Designing a minibinder against a RelE/ParE family toxin

The target is a bacterial RelE/ParE family toxin from a type II toxin-antitoxin system, and the starting design is a helical minibinder of 65 residues.

Target sequence: MFCIFTAQAETDLESIADYIALDNPARALSFVQEIRERCRHIAHAPRGYPLAPEYGEDIRKLPFGNYLILYTLQADDIVILHIPHSARDLPVHS

Starting design: DEEADLAMLLRLIIRRARREGTASPEEAARRLERRFEDQIARGPGAPEVARILEEFRRVIRRMLR

Predicted complex (target, then binder):
Amino acid sequence: MFCIFTAQAETDLESIADYIALDNPARALSFVQEIRERCRHIAHAPRGYPLAPEYGEDIRKLPFGNYLILYTLQADDIVILHIPHSARDLPVHS
Amino acid sequence: DEEADLAMLLRLIIRRARREGTASPEEAARRLERRFEDQIARGPGAPEVARILEEFRRVIRRMLR
């Protein structure tokens, strides 16, 4: 089972890194690495995190700091969809 | 993984410097390098930040001539 970041999730990571790097570039690096490691850990219990119907069907949420990691399962893969800021925006994509 | 993430960070810093029109890629990289050095001098976790800085210098050499 592999953890796959969509183009949008990679863009979200870059935005997070860019924001943190204004003041703390070492922390920007470590935070991105922590997100990637937490996402790899989903494979140990892919259905262990709650469904998040406010974001769509079959979407699950995993809190990490002030962010939410939104993912779904496709076949045997974990697909990271978005990483929004939990206090800032509750986006409706449509 | 770590090398790819450092390359991403370097590209972000260079892109910002180009957008602002204030620094060459080489100068932007040196500014970021100095900020890592400042973190080593000032804070906890200096050995880990020093390790990151050494890897970042490798990335600079590969991405900038």
């Amino acid at each position: 089972m592999f953890c796959i970041f969509t183009a949008q999730a990679e863009t979200d990571l870059e935005s997070i890194a860019d924001y943190i790097a204004l003041d703390n570039p070492a922390r920007a690096l470590s935070f991105v690495q922590e997100i990637r490691e937490r996402c790899r850990h989903i494979a140990h219990a892919p259905r262990g995190y709650p469904l998040a119907p406010e974001y769509g069907e079959d979407i699950r949420k995993l809190p990490f700091g002030n962010y939410l990691i939104l993912y779904t399962l496709q076949a045997d893969d974990i697909v990271i969809l978005h990483i929004p800021h939990s206090a800032r925006d509750l986006p409706v994509h449509s | 993984d770590e090398e790819a993430d450092l390359a991403m960070l370097l590209r972000l810093i260079i892109r910002r410097a180009r957008r602002e029109g204030t620094a060459s890629p080489e100068e932007a990289a040196r500014r970021l390098e100095r900020r890592f050095e400042d973190q080593i001098a000032r804070g906890p976790g200096a050995p880990e930040v020093a390790r990151i800085l050494e890897e970042f210098r490798r990335v600079i050499r590969r991405m900038l001539r």

All structures and binding effects here are model predictions, so experiments might show something different.

The starting design lies against a mostly helical part of the target. On binder helix 1, Asp5 rests against target Val32 and forms a salt bridge with target Arg36. Binder Leu6 touches target Leu29, Met8 meets target Glu14 and Val32, and Leu12 lies against target Glu14 and Asp18. Further along, binder Arg16 pairs with the charge of target Asp18 and leans on target Leu22.

Binder helix 2 covers the turn around target Asn24. Its Leu32 touches target Pro25, and its Phe36 covers target Pro25 and Ala26. Binder Arg35 hydrogen-bonds to the backbone of target Ala21 and Leu22, and binder Gln39 to target Asn24 and the backbone of Ala26. From helix 3, binder Ile52 reaches target Leu29.

Each mutant is made from, and compared with, the best design so far, called the template. Substitutions always refer to the binder.

1. The predicted verdict on p.Phe36Tyr is detrimental. In the template, the phenyl ring lies on target Pro25 and Ala26, whereas the mutant cannot be placed reliably on the target. Tyrosine adds only a hydroxyl, which may lack either room or a hydrogen-bond partner on this nonpolar patch.

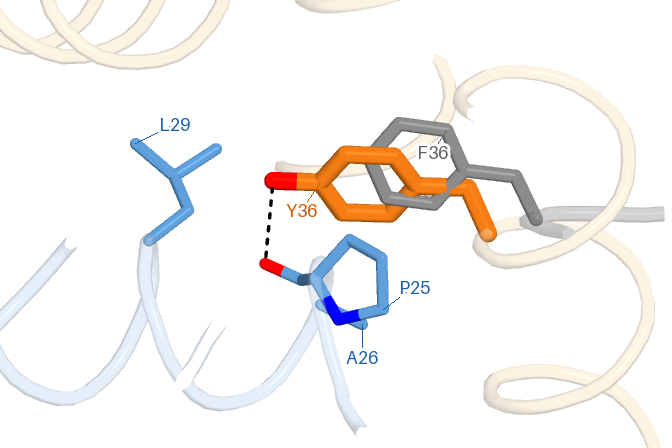
The p.Phe36Tyr site, with the old side chain in gray, the new one in orange, and target Pro25, Ala26 and Leu29 in blue. These views use one predicted model apiece and draw its polar contacts as dashes; the text follows the consensus of the predictions, so the two can differ.

2. If the binder undergoes p.Phe36His, the complex is predicted to form less readily. No dependable binding position emerges. Histidine keeps a flat ring, but a smaller and more polar one, which probably covers target Pro25 and Ala26 less well than phenylalanine does.

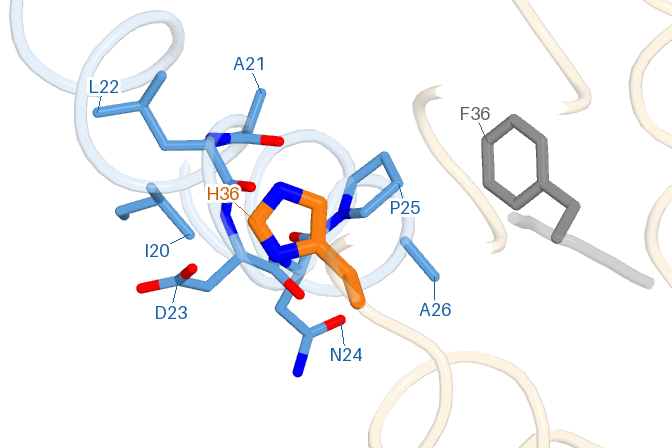
The p.Phe36His mutant laid onto the template's pose, beside target residues Ile20 through Ala26.

3. For p.Phe36Val, we expect weaker binding than the template's. The mutant's placement is uncertain. Valine is nonpolar but short and branched, and it may not reach target Pro25 and Ala26 as the ring does. Hydrophobic character alone seems insufficient here.

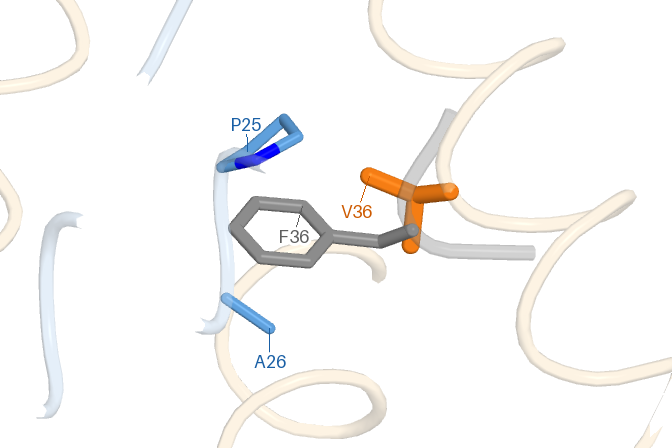
The p.Phe36Val substitution beside target Pro25 and Ala26.

4. With p.Asp5Tyr, binding is expected to decrease relative to the template. Aspartate touches target Val32 and makes a salt bridge with target Arg36, while the mutant has no well-defined arrangement on the target. A bulky neutral ring cannot supply that charge pairing, a plausible reason for the loss.

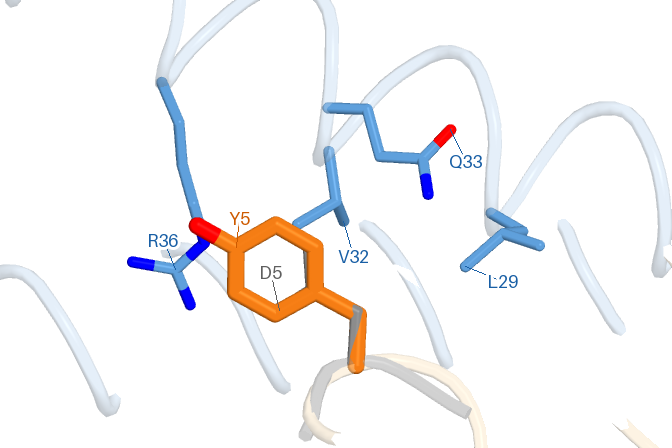
The p.Asp5Tyr mutant overlaid on the template's pose, with target Leu29, Val32, Gln33 and Arg36.

5. The computed verdict on p.Leu6Ile is inconsequential. Both isomers rest on target Leu29, so this hydrophobic contact appears to tolerate a shift in where the side chain branches. With nothing gained, the template keeps Leu6.

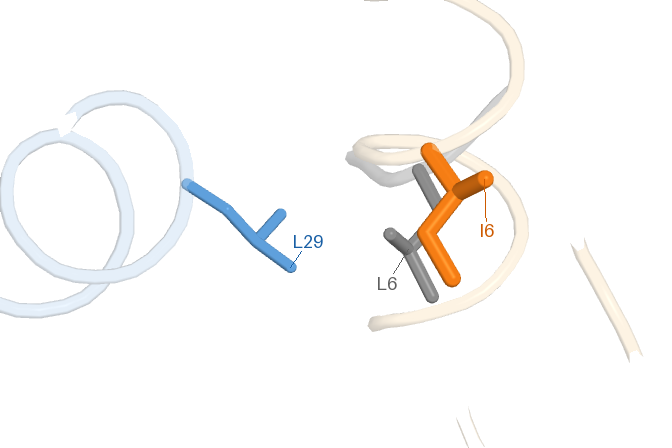
The p.Leu6Ile substitution next to target Leu29.

6. If the binder takes p.Arg16Asn, the modelled complex forms less readily. Arginine makes a salt bridge with target Asp18 and lies against target Leu22, but the mutant finds no convincing position. Asparagine is short and neutral, and likely lacks both the reach and the charge for this job.

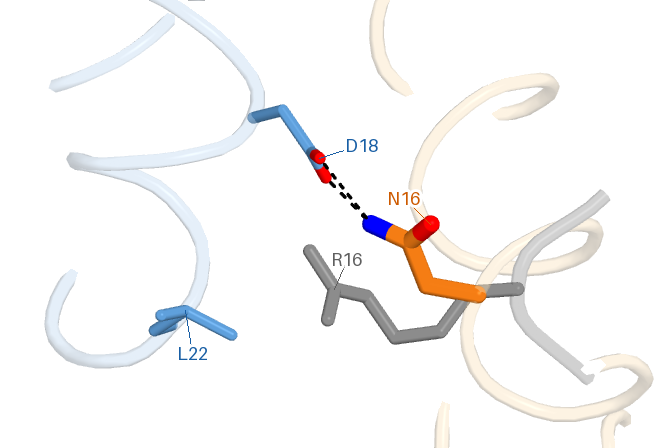
The p.Arg16Asn substitution with target Asp18 and Leu22.

7. For p.Arg35Leu, we expect binding to be weaker than the template's. Arginine donates hydrogen bonds to the backbone of target Ala21 and Leu22 and lies along target Leu22 and Pro25. The mutant's contacts cannot be assigned with confidence, but leucine has no side-chain donor, so losing those bonds is a reasonable explanation.

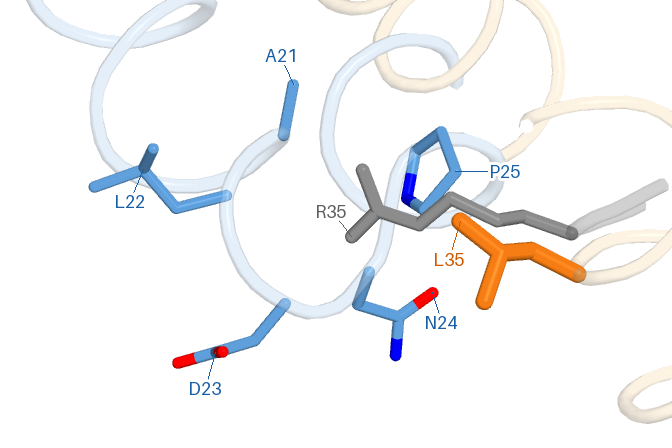
The p.Arg35Leu mutant laid onto the template's pose, beside target residues Ala21 through Pro25.

8. Once p.Phe36Trp is introduced, predicted binding falls below the template's. The phenylalanine contact with target Pro25 and Ala26 gives way to an uncertain arrangement, perhaps because the double ring is too large. Since smaller, larger and more polar replacements all lose ground, the site seems closely matched to phenylalanine.

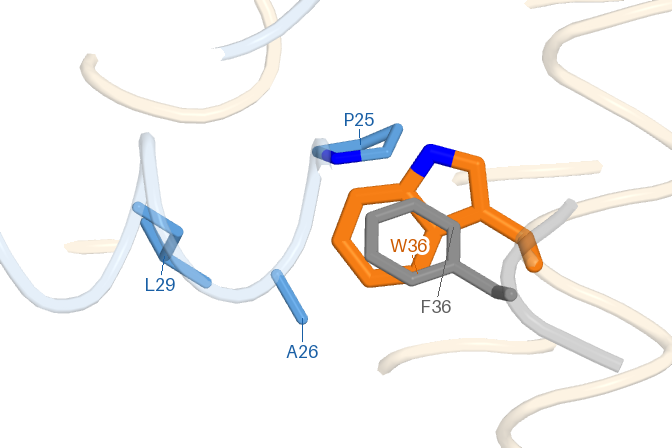
The p.Phe36Trp substitution near target Pro25, Ala26 and Leu29.

9. The p.Glu55Ala substitution is predicted to be inconsequential. This position on binder helix 3 makes no lasting contact with the target as either residue, which fits the outcome. Elsewhere, binder Gln39 gains a packing contact with target Ala26, without evident benefit. The template keeps Glu55.

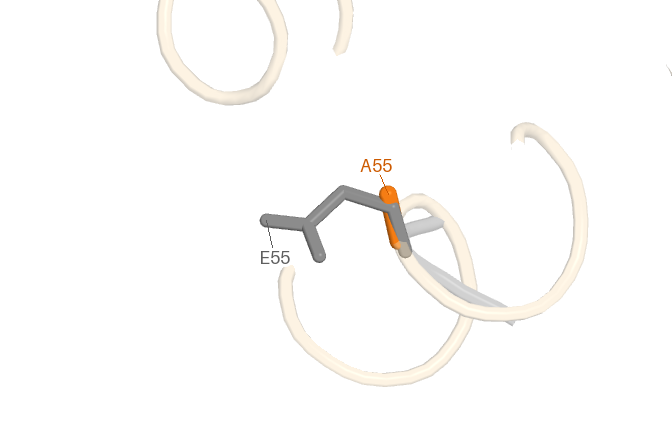
The p.Glu55Ala substitution, with no target residue near enough to be drawn.

10. If the binder undergoes p.Gln39Phe, the complex is expected to form less readily. The glutamine amide hydrogen-bonds to target Asn24 and the backbone of target Ala26, whereas the mutant's binding geometry is unresolved. A phenyl ring can replace neither bond, which suggests that this spot calls for a polar partner.

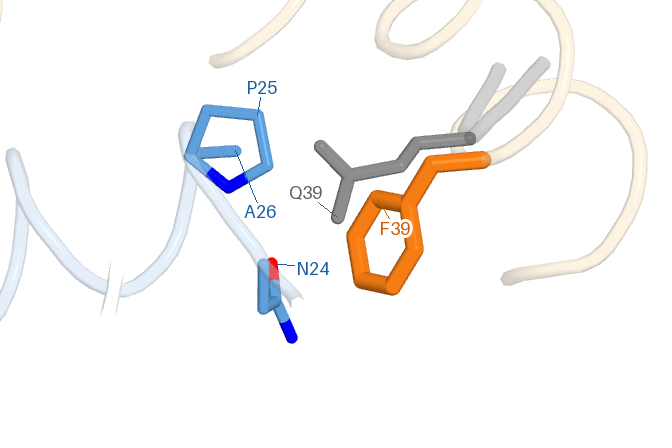
The p.Gln39Phe mutant overlaid on the template's pose, with target Asn24, Pro25 and Ala26.

11. For p.Arg35Phe, the prediction is weaker binding than the template's. The mutant has no trustworthy placement. A ring could in principle lie on target Leu22 and Pro25 as arginine does, but like leucine it offers no hydrogen bond to the target backbone. Nonpolar bulk appears to be a poor exchange here.

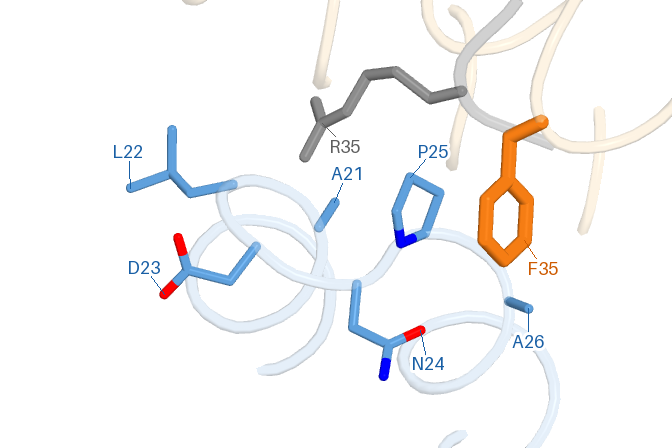
The p.Arg35Phe substitution beside target residues Ala21 through Ala26.

12. With p.Gln39Arg, binding is expected to drop relative to the template. Where the mutant sits is unclear. Arginine is polar, but it is longer than glutamine, charged, and unable to accept hydrogen bonds through its side chain. The bonds to target Asn24 and Ala26 may therefore depend on the amide's particular geometry.

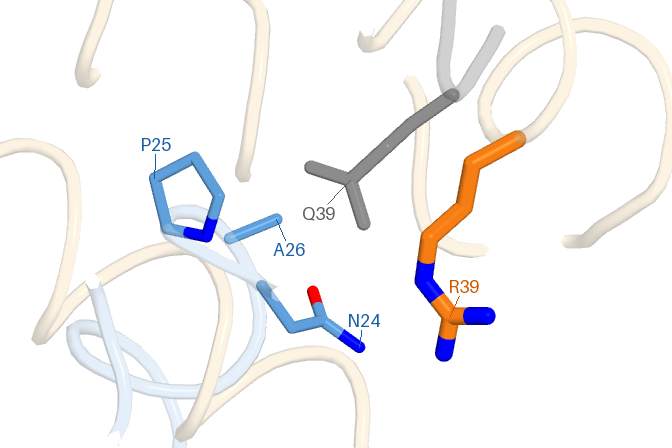
The p.Gln39Arg mutant laid onto the template's pose, with target Asn24, Pro25 and Ala26.

13. The modelled verdict on p.Arg16Leu is detrimental. No reliable complex emerges. Leucine might preserve a nonpolar contact with target Leu22, but it cannot replace the salt bridge to target Asp18. Together with the asparagine result, this points to a need for positive charge, length, or both.

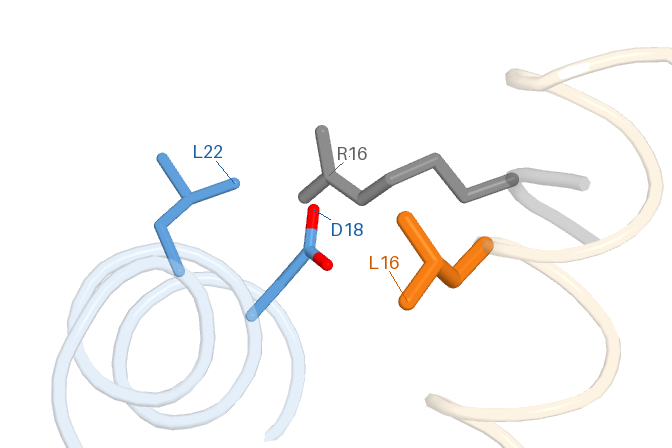
The p.Arg16Leu mutant overlaid on the template's pose, with target Asp18 and Leu22.

14. If the binder undergoes p.Leu9Phe, the complex is predicted to form far more readily. Leucine, on binder helix 1, only grazes target Ala21, Pro25 and Ala28, while phenylalanine settles against target Ala28 and Leu29. The larger ring probably fills nonpolar space that leucine leaves open.

The binder also shifts, so the gain may extend beyond the ring. Its Asp5 now touches and hydrogen-bonds to target Gln33, and its Leu12 trades target Asp18 for Val32. Binder Leu32 leaves target Pro25, and binder Arg35 loses its bond to the backbone of target Ala21. This mutant becomes the template.

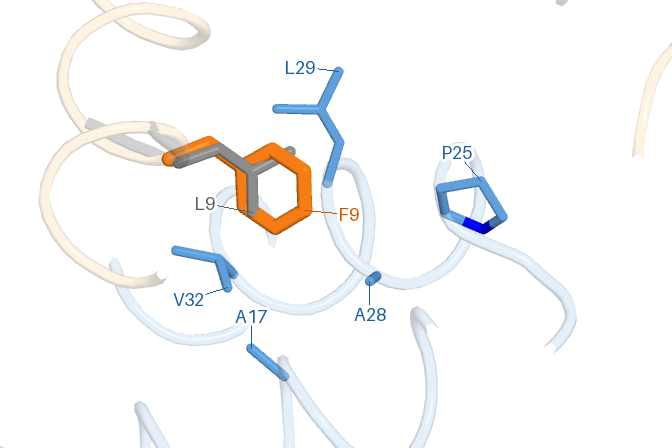
The p.Leu9Phe site, with the earlier binder laid onto the mutant's pose, among target Ala17, Pro25, Ala28, Leu29 and Val32.

15. For p.Leu12Asn, we expect far weaker binding than the template's. Leucine lies against target Glu14 and Val32, one helical turn from binder Phe9, and the mutant cannot be positioned with any certainty. Burying an amide costs it its bonds to water, so asparagine likely disrupts the hydrophobic centre of the interface.

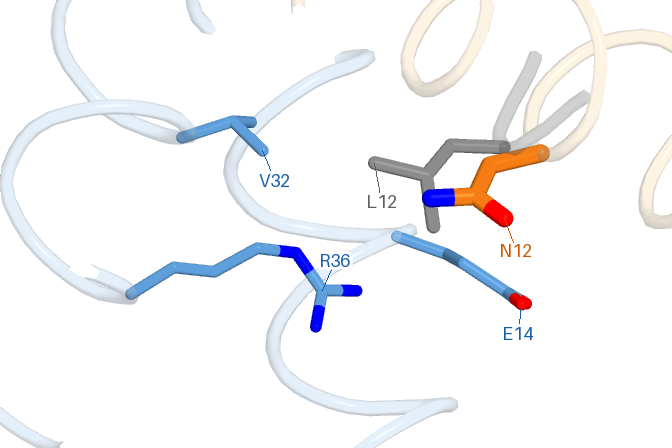
The p.Leu12Asn mutant laid onto the template's pose, with target Glu14, Val32 and Arg36.

16. Once p.Ile13Met is introduced, binding is expected to stay level with the template. Isoleucine just brushes target Asp18, whereas methionine lies against target Ala17 and Asp18, and binder Phe9 gains contact with target Val32. The cost of ordering a flexible side chain may cancel the extra packing. Ile13 stays.

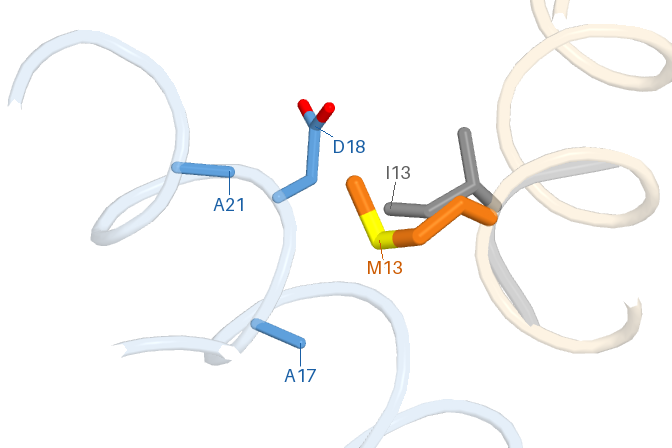
The p.Ile13Met substitution near target Ala17, Asp18 and Ala21.

17. The predicted effect of p.Ile52Leu is inconsequential. Leucine makes fuller contact with target Ala26 and Leu29, which isoleucine hardly reaches in this template, but binder Phe36 loses its contact with target Ala26. One change plausibly offsets the other, and the template keeps Ile52.

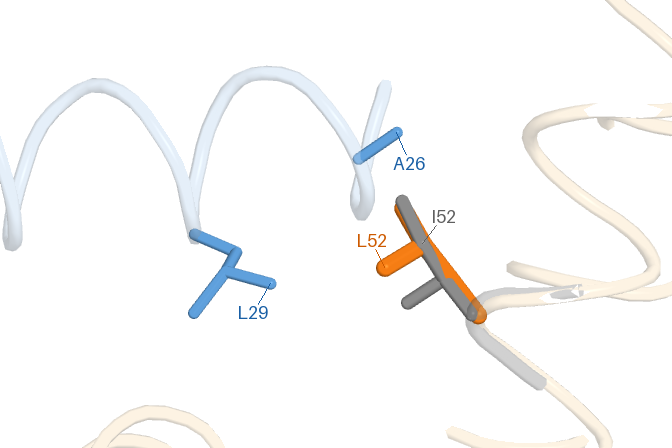
The p.Ile52Leu substitution beside target Ala26 and Leu29.

18. If the binder takes p.Met8Glu, the complex is predicted to form more readily. Methionine rests on target Val32 and Arg36. Glutamate stays against target Arg36 and adds a salt bridge to it, the likely source of the gain. Meanwhile binder Phe9 picks up target Val32, and binder Arg15 loses its packing against target Glu14. This mutant, carrying Glu8 and Phe9, becomes the template.

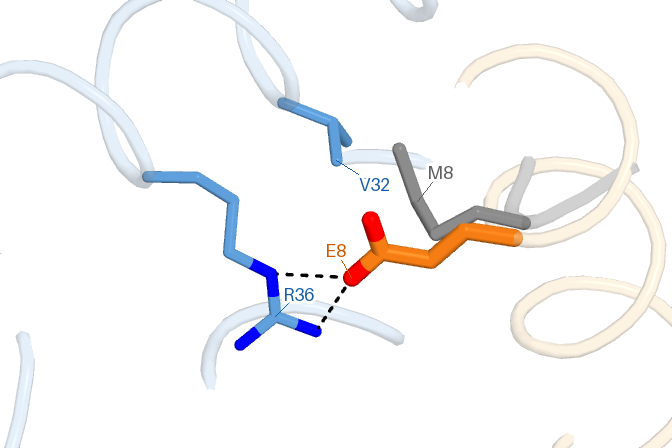
The p.Met8Glu substitution with target Val32 and Arg36.

19. For p.Arg16Lys, we expect stronger binding than the template's. Lysine preserves the salt bridge to target Asp18 and the packing along target Glu14, Ser15 and Asp18. Arginine's hydrogen bond to target Ser15 disappears, as does the contact of binder Phe9 with target Val32. Keeping a long, positive side chain fits the earlier results here, but the contacts do not explain why lysine does better. The substitution is carried forward.

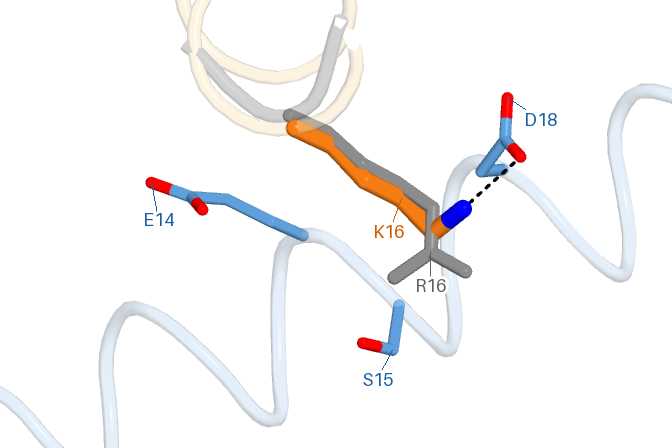
The p.Arg16Lys substitution beside target Glu14, Ser15 and Asp18.

The best design overall is p.Met8Glu + p.Leu9Phe + p.Arg16Lys. It is predicted to bind far better than the starting design, and its interface is modelled with confidence.

Final design: DEEADLAEFLRLIIRKARREGTASPEEAARRLERRFEDQIARGPGAPEVARILEEFRRVIRRMLR

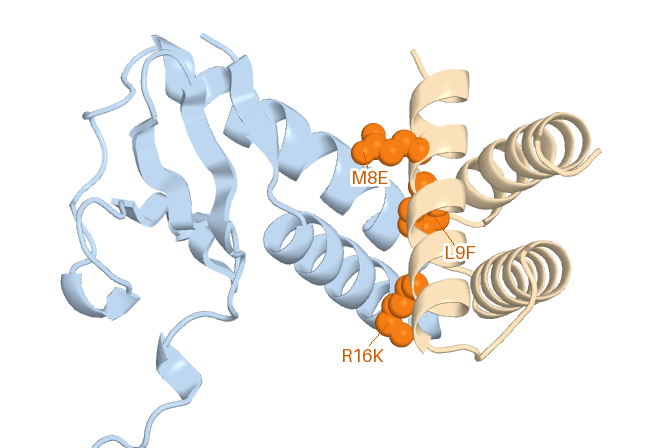
The whole final complex, with the target in pale blue, the binder in pale orange, and the side chains that differ from the start as orange spheres.

What does this target want from a binder? The predictions favor a hydrophobic centre on binder helix 1, with phenylalanine at position 9 against target Ala28 and Leu29, and leucine at position 12 against target Leu13, Glu14 and Val32. Either leucine or isoleucine serves at position 6.

Around that centre they favor complementary charges: glutamate at binder position 8 for target Arg36, and a long positive side chain at position 16, preferably lysine, for target Asp18. Binder Asp5 supplies a hydrogen bond to target Gln33. In the final model, binder Arg15 and Arg19 also pair with target Glu14, and binder Arg42 bonds to the backbone of target Asp23, although no mutant tests these three.

On binder helix 2, the predictions favor Arg35 against target Leu22 and Pro25, Phe36 on target Pro25, and Gln39 hydrogen-bonded to target Asn24 and Ala26. These preferences come from mutants of the starting design, before the binder shifts.

The changes to avoid in the binder are a polar residue such as asparagine at 12, neutral residues at 16, tyrosine at 5, nonpolar residues at 35, bulkier ones at 39, and any marked change of size or polarity at 36. Added packing at 13 or 52 brings no predicted gain, so a new contact is best judged together with what it costs or displaces.